# An antibody Fv against a Streptomycetaceae carrier domain

The surface covered by the antibody was largely helical, with exposed hydrophobic side chains bordered by charged ones. It belonged to a carrier domain-containing protein from Streptomycetaceae. All structures and binding effects described here are computational predictions, not measurements.

Target: MYDILTSILTSRFRVKPELIRPDAPVRALGLDSLFMVELSLVLRKDPGVHVEVGDLLGADTLAELARAIERKHHASA

Starting Fv: VH: QVQLQQSGPELVKPGASVKISCKASGYTFTDYAMSWVKQRPGEGPEWIGRIIPALDEISSTGKFKDKATLTADKSSNTAYIHLSSLTSEDSAVYFCARIGEGFAEDYWGQGTTLTVSS VL: DIQMTQSPASLSASVGEAVTITCRLSENIGDNLAWYQQKQGKSPQLLVYRADFLAEGVPSRFSGSGSGTQFSLKINSLQPEDFGTYYCQHAGGGSSTFGGGTKLEIK

The two are predicted to dock like this:
Amino acid sequence: MYDILTSILTSRFRVKPELIRPDAPVRALGLDSLFMVELSLVLRKDPGVHVEVGDLLGADTLAELARAIERKHHASA
Amino acid sequence: QVQLQQSGPELVKPGASVKISCKASGYTFTDYAMSWVKQRPGEGPEWIGRIIPALDEISSTGKFKDKATLTADKSSNTAYIHLSSLTSEDSAVYFCARIGEGFAEDYWGQGTTLTVSS
Amino acid sequence: DIQMTQSPASLSASVGEAVTITCRLSENIGDNLAWYQQKQGKSPQLLVYRADFLAEGVPSRFSGSGSGTQFSLKINSLQPEDFGTYYCQHAGGGSSTFGGGTKLEIK
Repeated sequence: MYDILTSILTSRFRVKPELIRPDAPVRALGLDSLFMVELSLVLRKDPGVHVEVGDLLGADTLAELARAIERKHHASA
Repeated sequence: QVQLQQSGPELVKPGASVKISCKASGYTFTDYAMSWVKQRPGEGPEWIGRIIPALDEISSTGKFKDKATLTADKSSNTAYIHLSSLTSEDSAVYFCARIGEGFAEDYWGQGTTLTVSS
Repeated sequence: DIQMTQSPASLSASVGEAVTITCRLSENIGDNLAWYQQKQGKSPQLLVYRADFLAEGVPSRFSGSGSGTQFSLKINSLQPEDFGTYYCQHAGGGSSTFGGGTKLEIK
């Protein structure tokens, strides 16, 4: 899931690749609540994971965000 | 089909308040944010603010923080804007719009005409 | 406050021609810019989001470009249905600003 997340961040949200690492704070990348709404919409299209915006807001780092998405992906599979 | 159905036109006196509704259908209401936009005749759109219904989180421009109150009712899939202390400057068409990718408004209501007249 | 200057304010063109509309901002907004079309008496309709992504159902004759402080909307091979008013928008998430508009008329 982390690699899928980082691909979305660079291609769809145009986050600079040098800012992307597992311990990167989500707030430092400008990833606020409305961004989490958009991320949930993108994930629903590809890879087809249904996440709610509330599921994403507990993550402080990109690694934590990827784990939150992975938990919902595993549960919906 | 995504549809945003707004309440009908309003004719009110100065100093009054009004509440405009926006009923969403054709998508999951709590998956998206909703914005409100003002447009006076012959002018461009003016962004008021948005609500994220899933979080009950609001953000609005400073100009509208004391004028407009945004709410949402998740049980009825309806967003509301409450406009207070109305003056002739508030006469406009008001749109609700769904915020999609790029934080852009991808679907719009039909608009609600508000006329503030003495 | 971010100042937005949309140009030209009005434009006349013939069916089949290409046109370019520009939007300049007073500060760097990255790629957080959208374009809308509005017909008189109607709601705006999204054309482009995040500078250069085409919205669902929008014909490929529309394209967006730019980043930072200057953005463009190009319409190739104008059709009769393309006449109307076009707006750029800084889609900031927590706040947003629309440009002053460009009225595109038939020549």

Numbering is sequential along each chain. Antibody residues are marked HC (heavy chain) or LC (light chain), and unmarked residues belong to the target. The heavy chain lay across the helix running from S33 to K45, while the light chain approached R14 in a loop. Each mutant was compared with the parent, the best design up to that point.

## CDR-H2 and the S33 end of the helix

HC I52Y, in CDR-H2, was predicted to be strongly deleterious. The isoleucine had rested against S33, L34 and V37, and with tyrosine no reliable binding mode emerged. The ring was probably too large for a space that suited a branched aliphatic side chain.

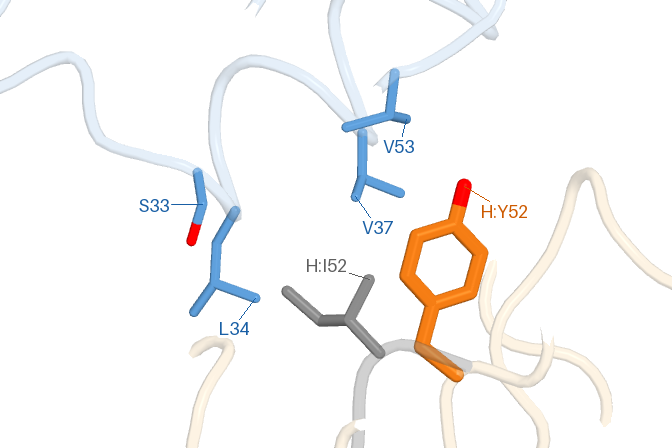
HC I52Y beside target S33, L34, V37 and V53, with the old side chain gray, the new one orange and target residues blue. Each close-up shows one of several predicted models, with close polar atoms joined by dashes; the description keeps to bonds found in a majority of the models.

For HC A54W, in the same loop, the prediction was also severely deleterious. The alanine had no persistent target contact, yet the tryptophan mutant could not be placed with confidence. Lack of contact evidently did not guarantee room for an indole.

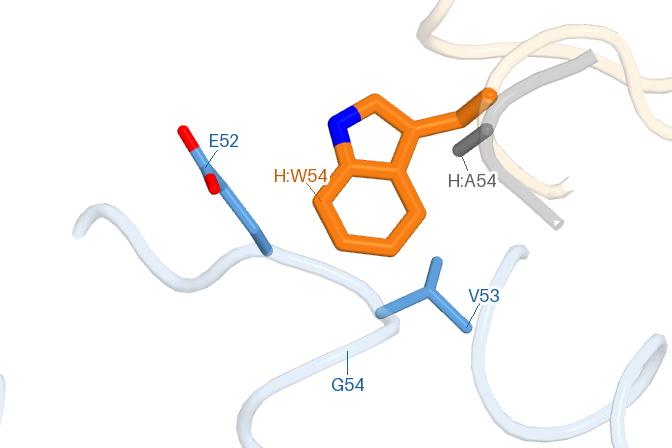
HC A54W near target E52, V53 and G54.

## The charged border and neighboring loops

HC E101D, in CDR-H3, was predicted to be neutral. Aspartate kept the salt bridges to R12 and K45 and remained near the like charge of E38, although it no longer packed against that residue. The acid's exact length seemed to matter little.

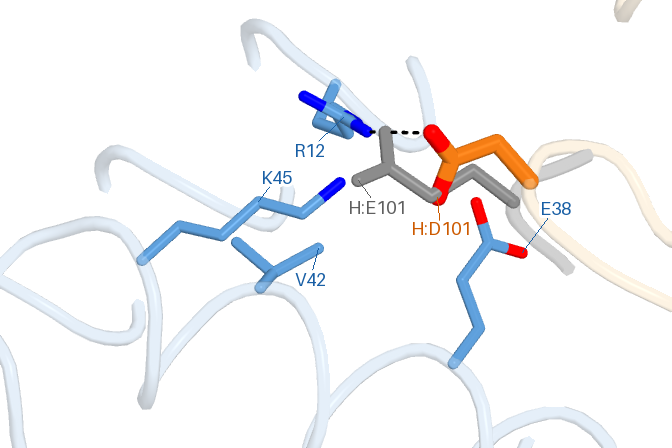
HC E101D among target R12, E38, V42 and K45.

Combining HC L55Q + HC E101R + LC G93P was predicted to be highly deleterious, leaving no dependable model of the complex. In CDR-H2, HC L55 had covered V53 and L57, while LC G93 in CDR-L3 had grazed L34. Placing arginine where an acid had paired with R12 and K45 plausibly caused repulsion, but the polar glutamine or rigid proline could also have contributed.

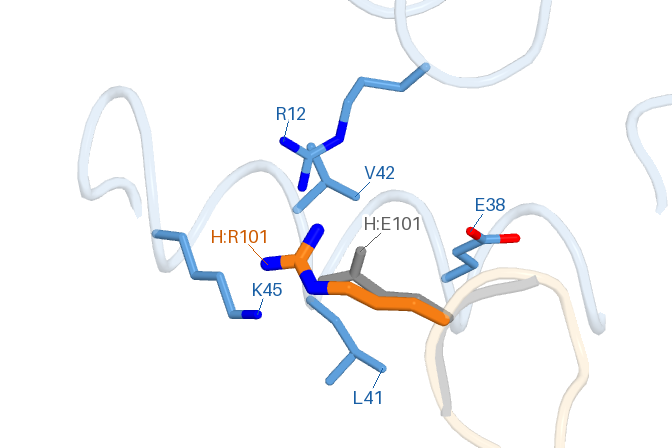
HC E101R, laid onto the parent's pose, with target R12, E38, L41, V42 and K45.

A strongly deleterious effect was predicted for HC E57L + LC F53D, whose binding mode was likewise uncertain. Leucine could not supply the hydrogen bond from CDR-H2 to S33, and aspartate removed the CDR-L2 ring that had leaned on R14. A nearby opposite charge apparently did not make up for these changes, whose separate costs were unknown.

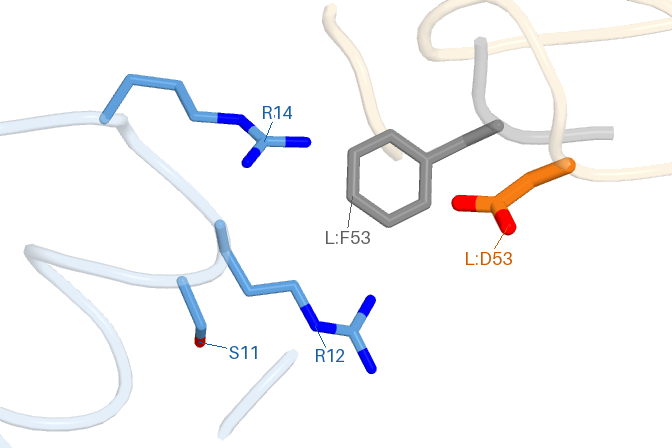
LC F53D near target S11, R12 and R14.

HC Y32L + HC L55N + LC D52N came out neutral in the prediction, although the pose shifted. In CDR-H1, leucine took over the tyrosine's packing on L41. HC N55 kept L57, released V53 and hydrogen-bonded to S33. Salt bridges vanished from R14 to LC D52 (CDR-L2) and LC D31, and from R12 to HC E101. However, HC E101 moved clear of E38's charge and packed on L41 and K45, while HC F103 reached E38. Gains and losses appeared to cancel.

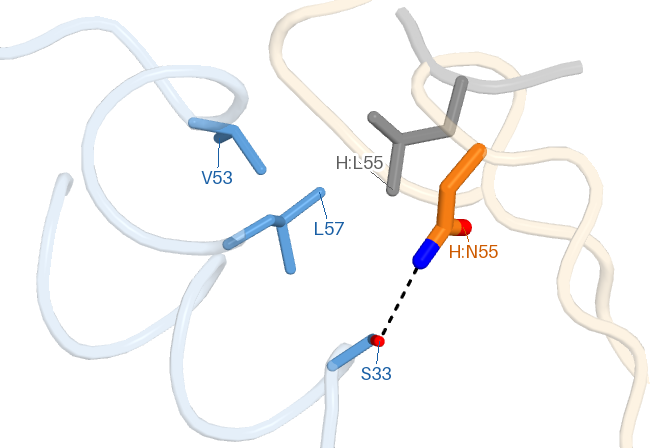
HC L55N beside target S33, V53 and L57.

## The middle of the helix and its flanks

HC A33R + HC G102E was predicted to be severely deleterious. The CDR-H1 alanine had just brushed L34 and V37, and the CDR-H3 glycine had made a backbone hydrogen bond to E38. No convincing complex was obtained. Arginine may have crowded the hydrophobic patch, and glutamate may have been repelled by E38.

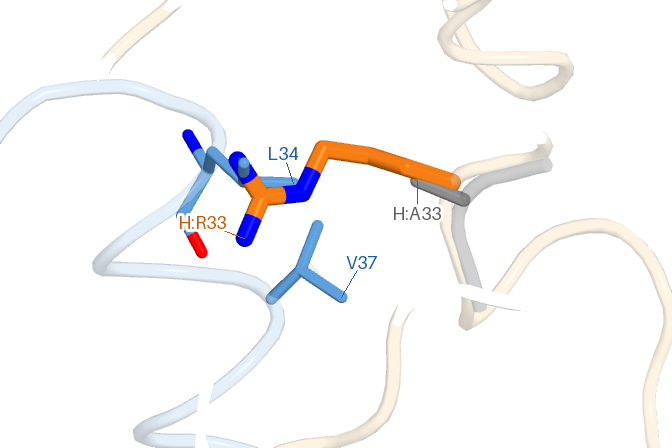
HC A33R, laid onto the parent's pose, beside target L34 and V37.

HC E101W + LC D31A was predicted to be beneficial and became the parent. Tryptophan gave up the salt bridges to R12 and K45 and packed against E38 and K45. In CDR-L1, alanine replaced a salt bridge to R14 with packing, while LC R50 lost its backbone hydrogen bond to that residue. Long charged side chains offer nonpolar surface too, and covering it, or removing the acid beside E38, may have helped. Neither edit was tested alone.

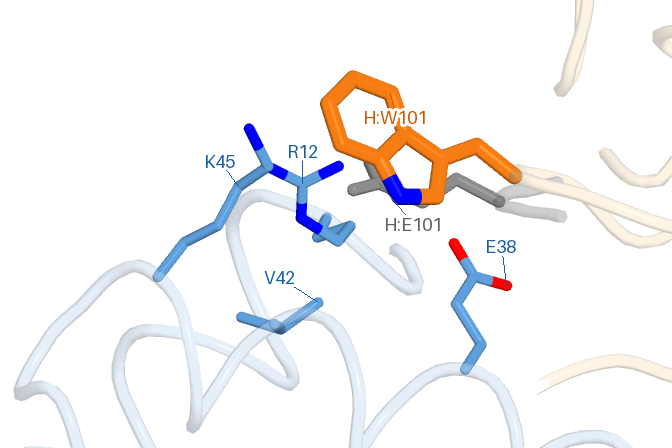
HC E101W among target R12, E38, V42 and K45.

The prediction for HC Y32N + HC L55T + LC G94D was deleterious. HC N32 only skimmed V37 and L41, and HC T55 only skimmed V53 and L57, where their predecessors had packed on L41 and on V53 and L57, respectively. In CDR-L3, a glycine that had grazed D32 became an acid close to that like charge. Looser packing and repulsion were both plausible causes.

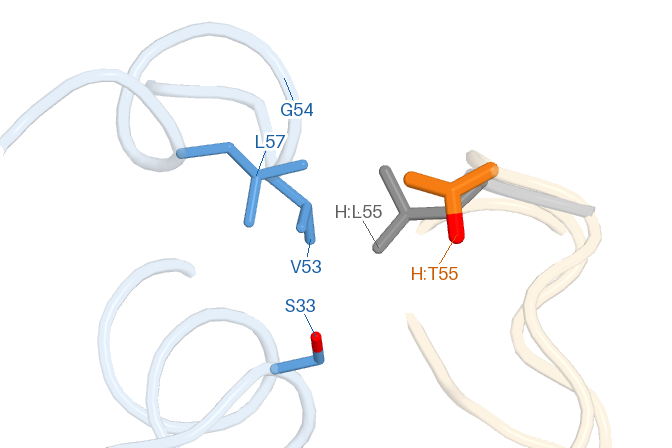
HC L55T near target S33, V53, G54 and L57.

HC D31Y + LC S96Y was predicted to be neutral. In CDR-H1, tyrosine packed on R44 in place of a salt bridge. In CDR-L3, tyrosine reached L34, whereas serine had made no lasting contact, but elsewhere LC F53 left R14. The added packing seemingly just offset the losses.

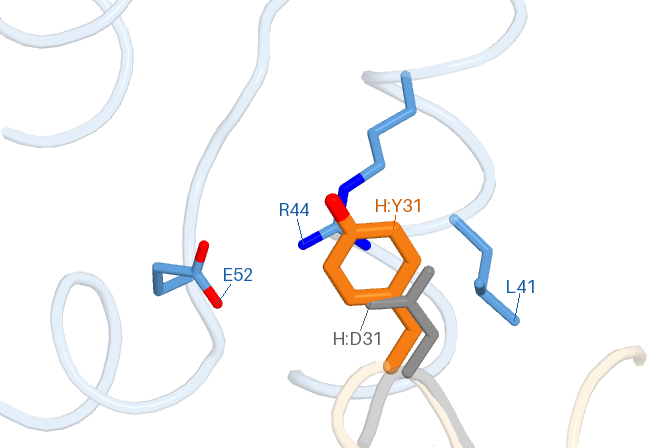
HC D31Y near target L41, R44 and E52.

HC G102N on its own was predicted to be strongly deleterious. The backbone hydrogen bond to E38 survived, but LC R50 in CDR-L2 lost its salt bridge to E38 and its packing on F13, and LC F53 lost R14. New contacts, from HC W101 to R12 and from LC R50 to the S11 backbone, did not compensate. Together with the earlier glutamate mutant, this suggested that a side chain here disturbed the surrounding fit.

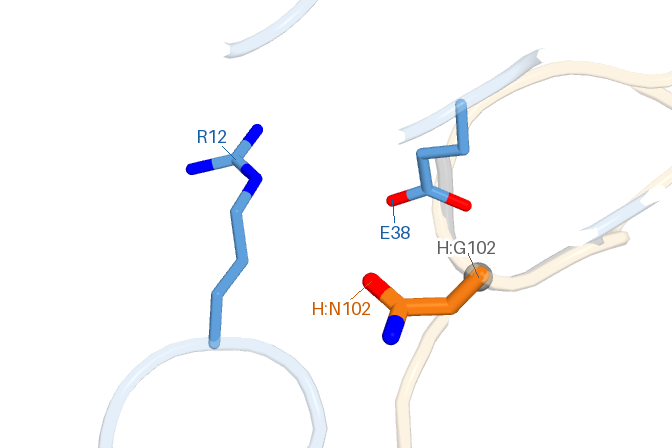
HC G102N beside target R12 and E38.

## Around R14, L34 and F35

LC F53Y had a neutral predicted effect. Phenylalanine had packed on R14, whereas tyrosine made only glancing contact with S11, R12 and R14. The added hydroxyl found no hydrogen-bonding partner on the target, and this edge seemed to accept either ring.

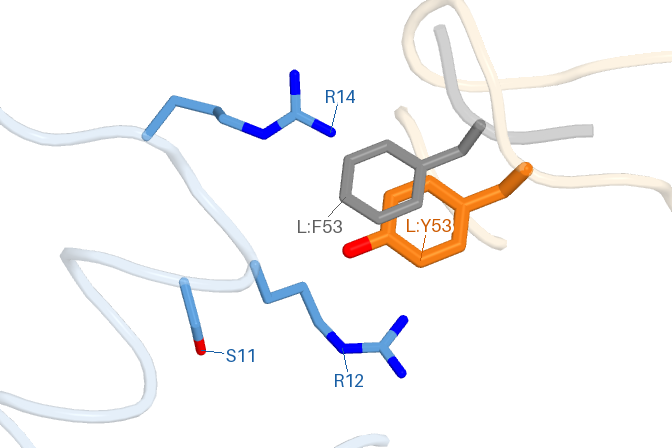
LC F53Y near target S11, R12 and R14.

HC F103V, in CDR-H3, was predicted to be beneficial and was carried forward. Valine packed on L34 and F35 just as phenylalanine had. LC N32 in CDR-L1 now also reached F35, while HC W101 lost contact with E38. The smaller side chain may have let the light chain settle closer without uncovering the hydrophobic patch.

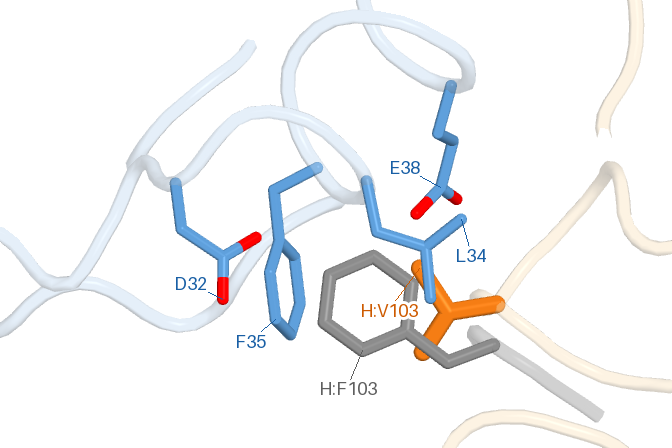
HC F103V beside target D32, L34, F35 and E38.

LC I29V, in CDR-L1, was predicted to be neutral. Neither side chain had a sustained contact with the target, and removing a methyl group presumably left the loop much as it was.

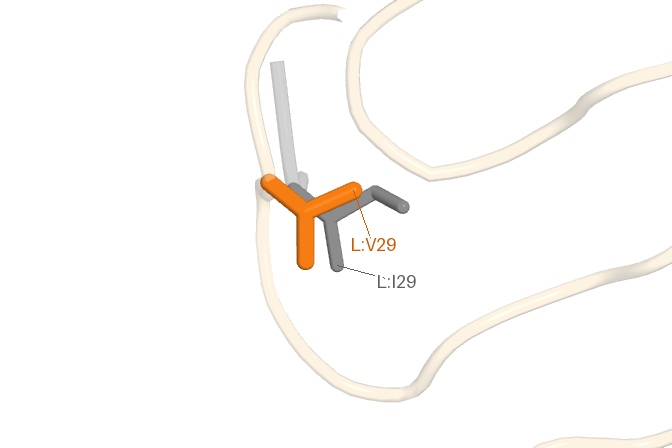
LC I29V, with no target residue close enough to be drawn.

## The heavy-chain face and the CDR3 loops

For HC A33Y + HC R50D, the predicted effect was highly deleterious, and no trustworthy pose remained. HC A33 had lightly touched L34 and V37, and HC R50 in CDR-H2 had lightly touched S33 and L34. As with arginine earlier, bulk at HC position 33 may have obstructed the helix, although the accompanying charge reversal could also have been responsible.

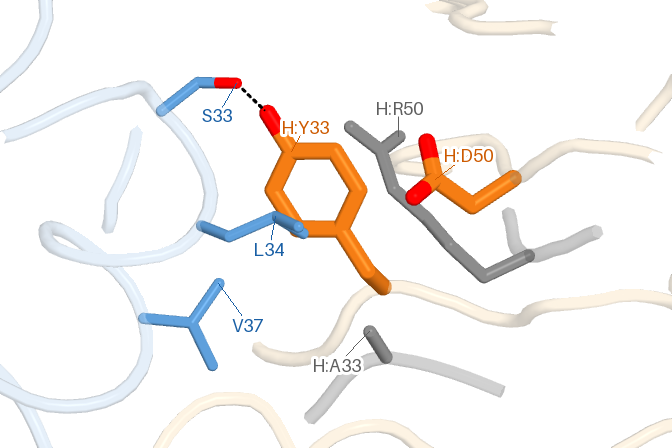
HC A33Y + HC R50D near target S33, L34 and V37.

HC W101E + LC A91V + LC G94S was predicted to be beneficial and became the parent. Tryptophan had by then been packing on L41, V42 and K45. The restored glutamate kept V42 and regained salt bridges to R12 and K45, now without sitting close to E38's charge. R12 also acquired a hydrogen bond from framework residue LC Y49 and packing from LC F53. In CDR-L3, LC position 91 remained out of steady contact, and serine lost the glycine's slight touch on D32. Better enclosure of R12 was a plausible explanation, but the credit could not be assigned to one edit.

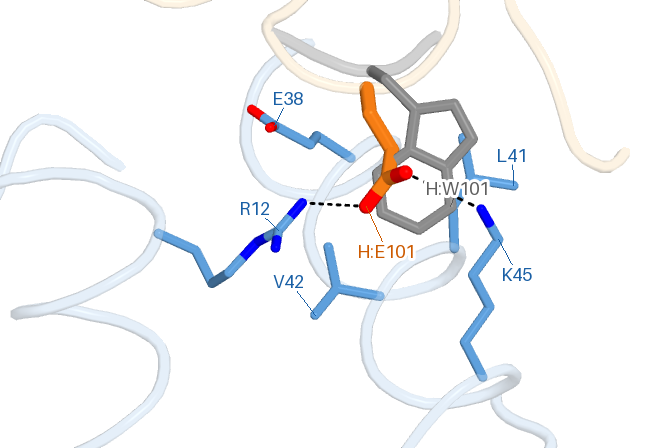
HC W101E among target R12, E38, L41, V42 and K45.

## What the target asks of a binder

That last mutant was the best overall, with a confidently modelled interface and a large predicted improvement over the start. Because HC position 101 had returned to glutamate, its net edits were HC F103V + LC D31A + LC A91V + LC G94S.

Final Fv: VH: QVQLQQSGPELVKPGASVKISCKASGYTFTDYAMSWVKQRPGEGPEWIGRIIPALDEISSTGKFKDKATLTADKSSNTAYIHLSSLTSEDSAVYFCARIGEGVAEDYWGQGTTLTVSS VL: DIQMTQSPASLSASVGEAVTITCRLSENIGANLAWYQQKQGKSPQLLVYRADFLAEGVPSRFSGSGSGTQFSLKINSLQPEDFGTYYCQHVGGSSSTFGGGTKLEIK

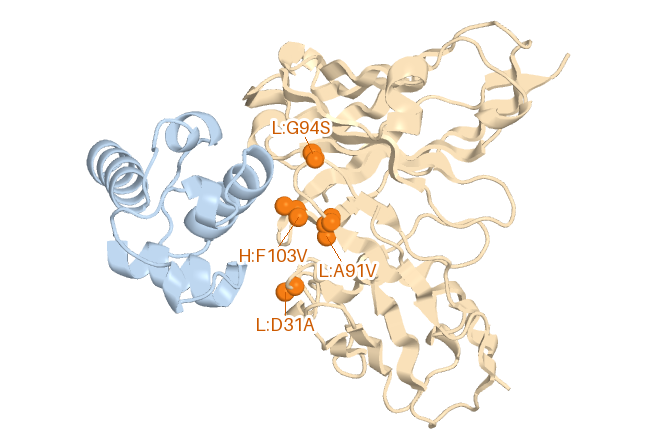
The final complex, with the target pale blue, the binder pale orange and side chains that differ from the start shown as orange spheres.

The predictions favored compact hydrophobic side chains over L34, F35 and V37, supplied by HC I52, HC I99 and HC V103. They also favored continued packing on L41 and L57, with tyrosine or leucine at HC position 32 and leucine at HC position 55, where asparagine was tolerated in one combination.

Along the charged border, the favored design placed an acid at HC position 101 between R12 and K45, although tryptophan had also served. E38 was held by LC R50 and the backbone of HC G102, S33 by HC E57, and R44 by HC D31. R14 was met by LC D52, a ring at LC position 53 and a small residue at LC position 31.

The predictions argued against aromatic bulk at HC positions 52 and 54 and against replacing HC G102. Less certainly, since these edits came in combinations, they disfavored enlarging HC A33, putting a positive charge at HC position 101 and adding an acid beside D32.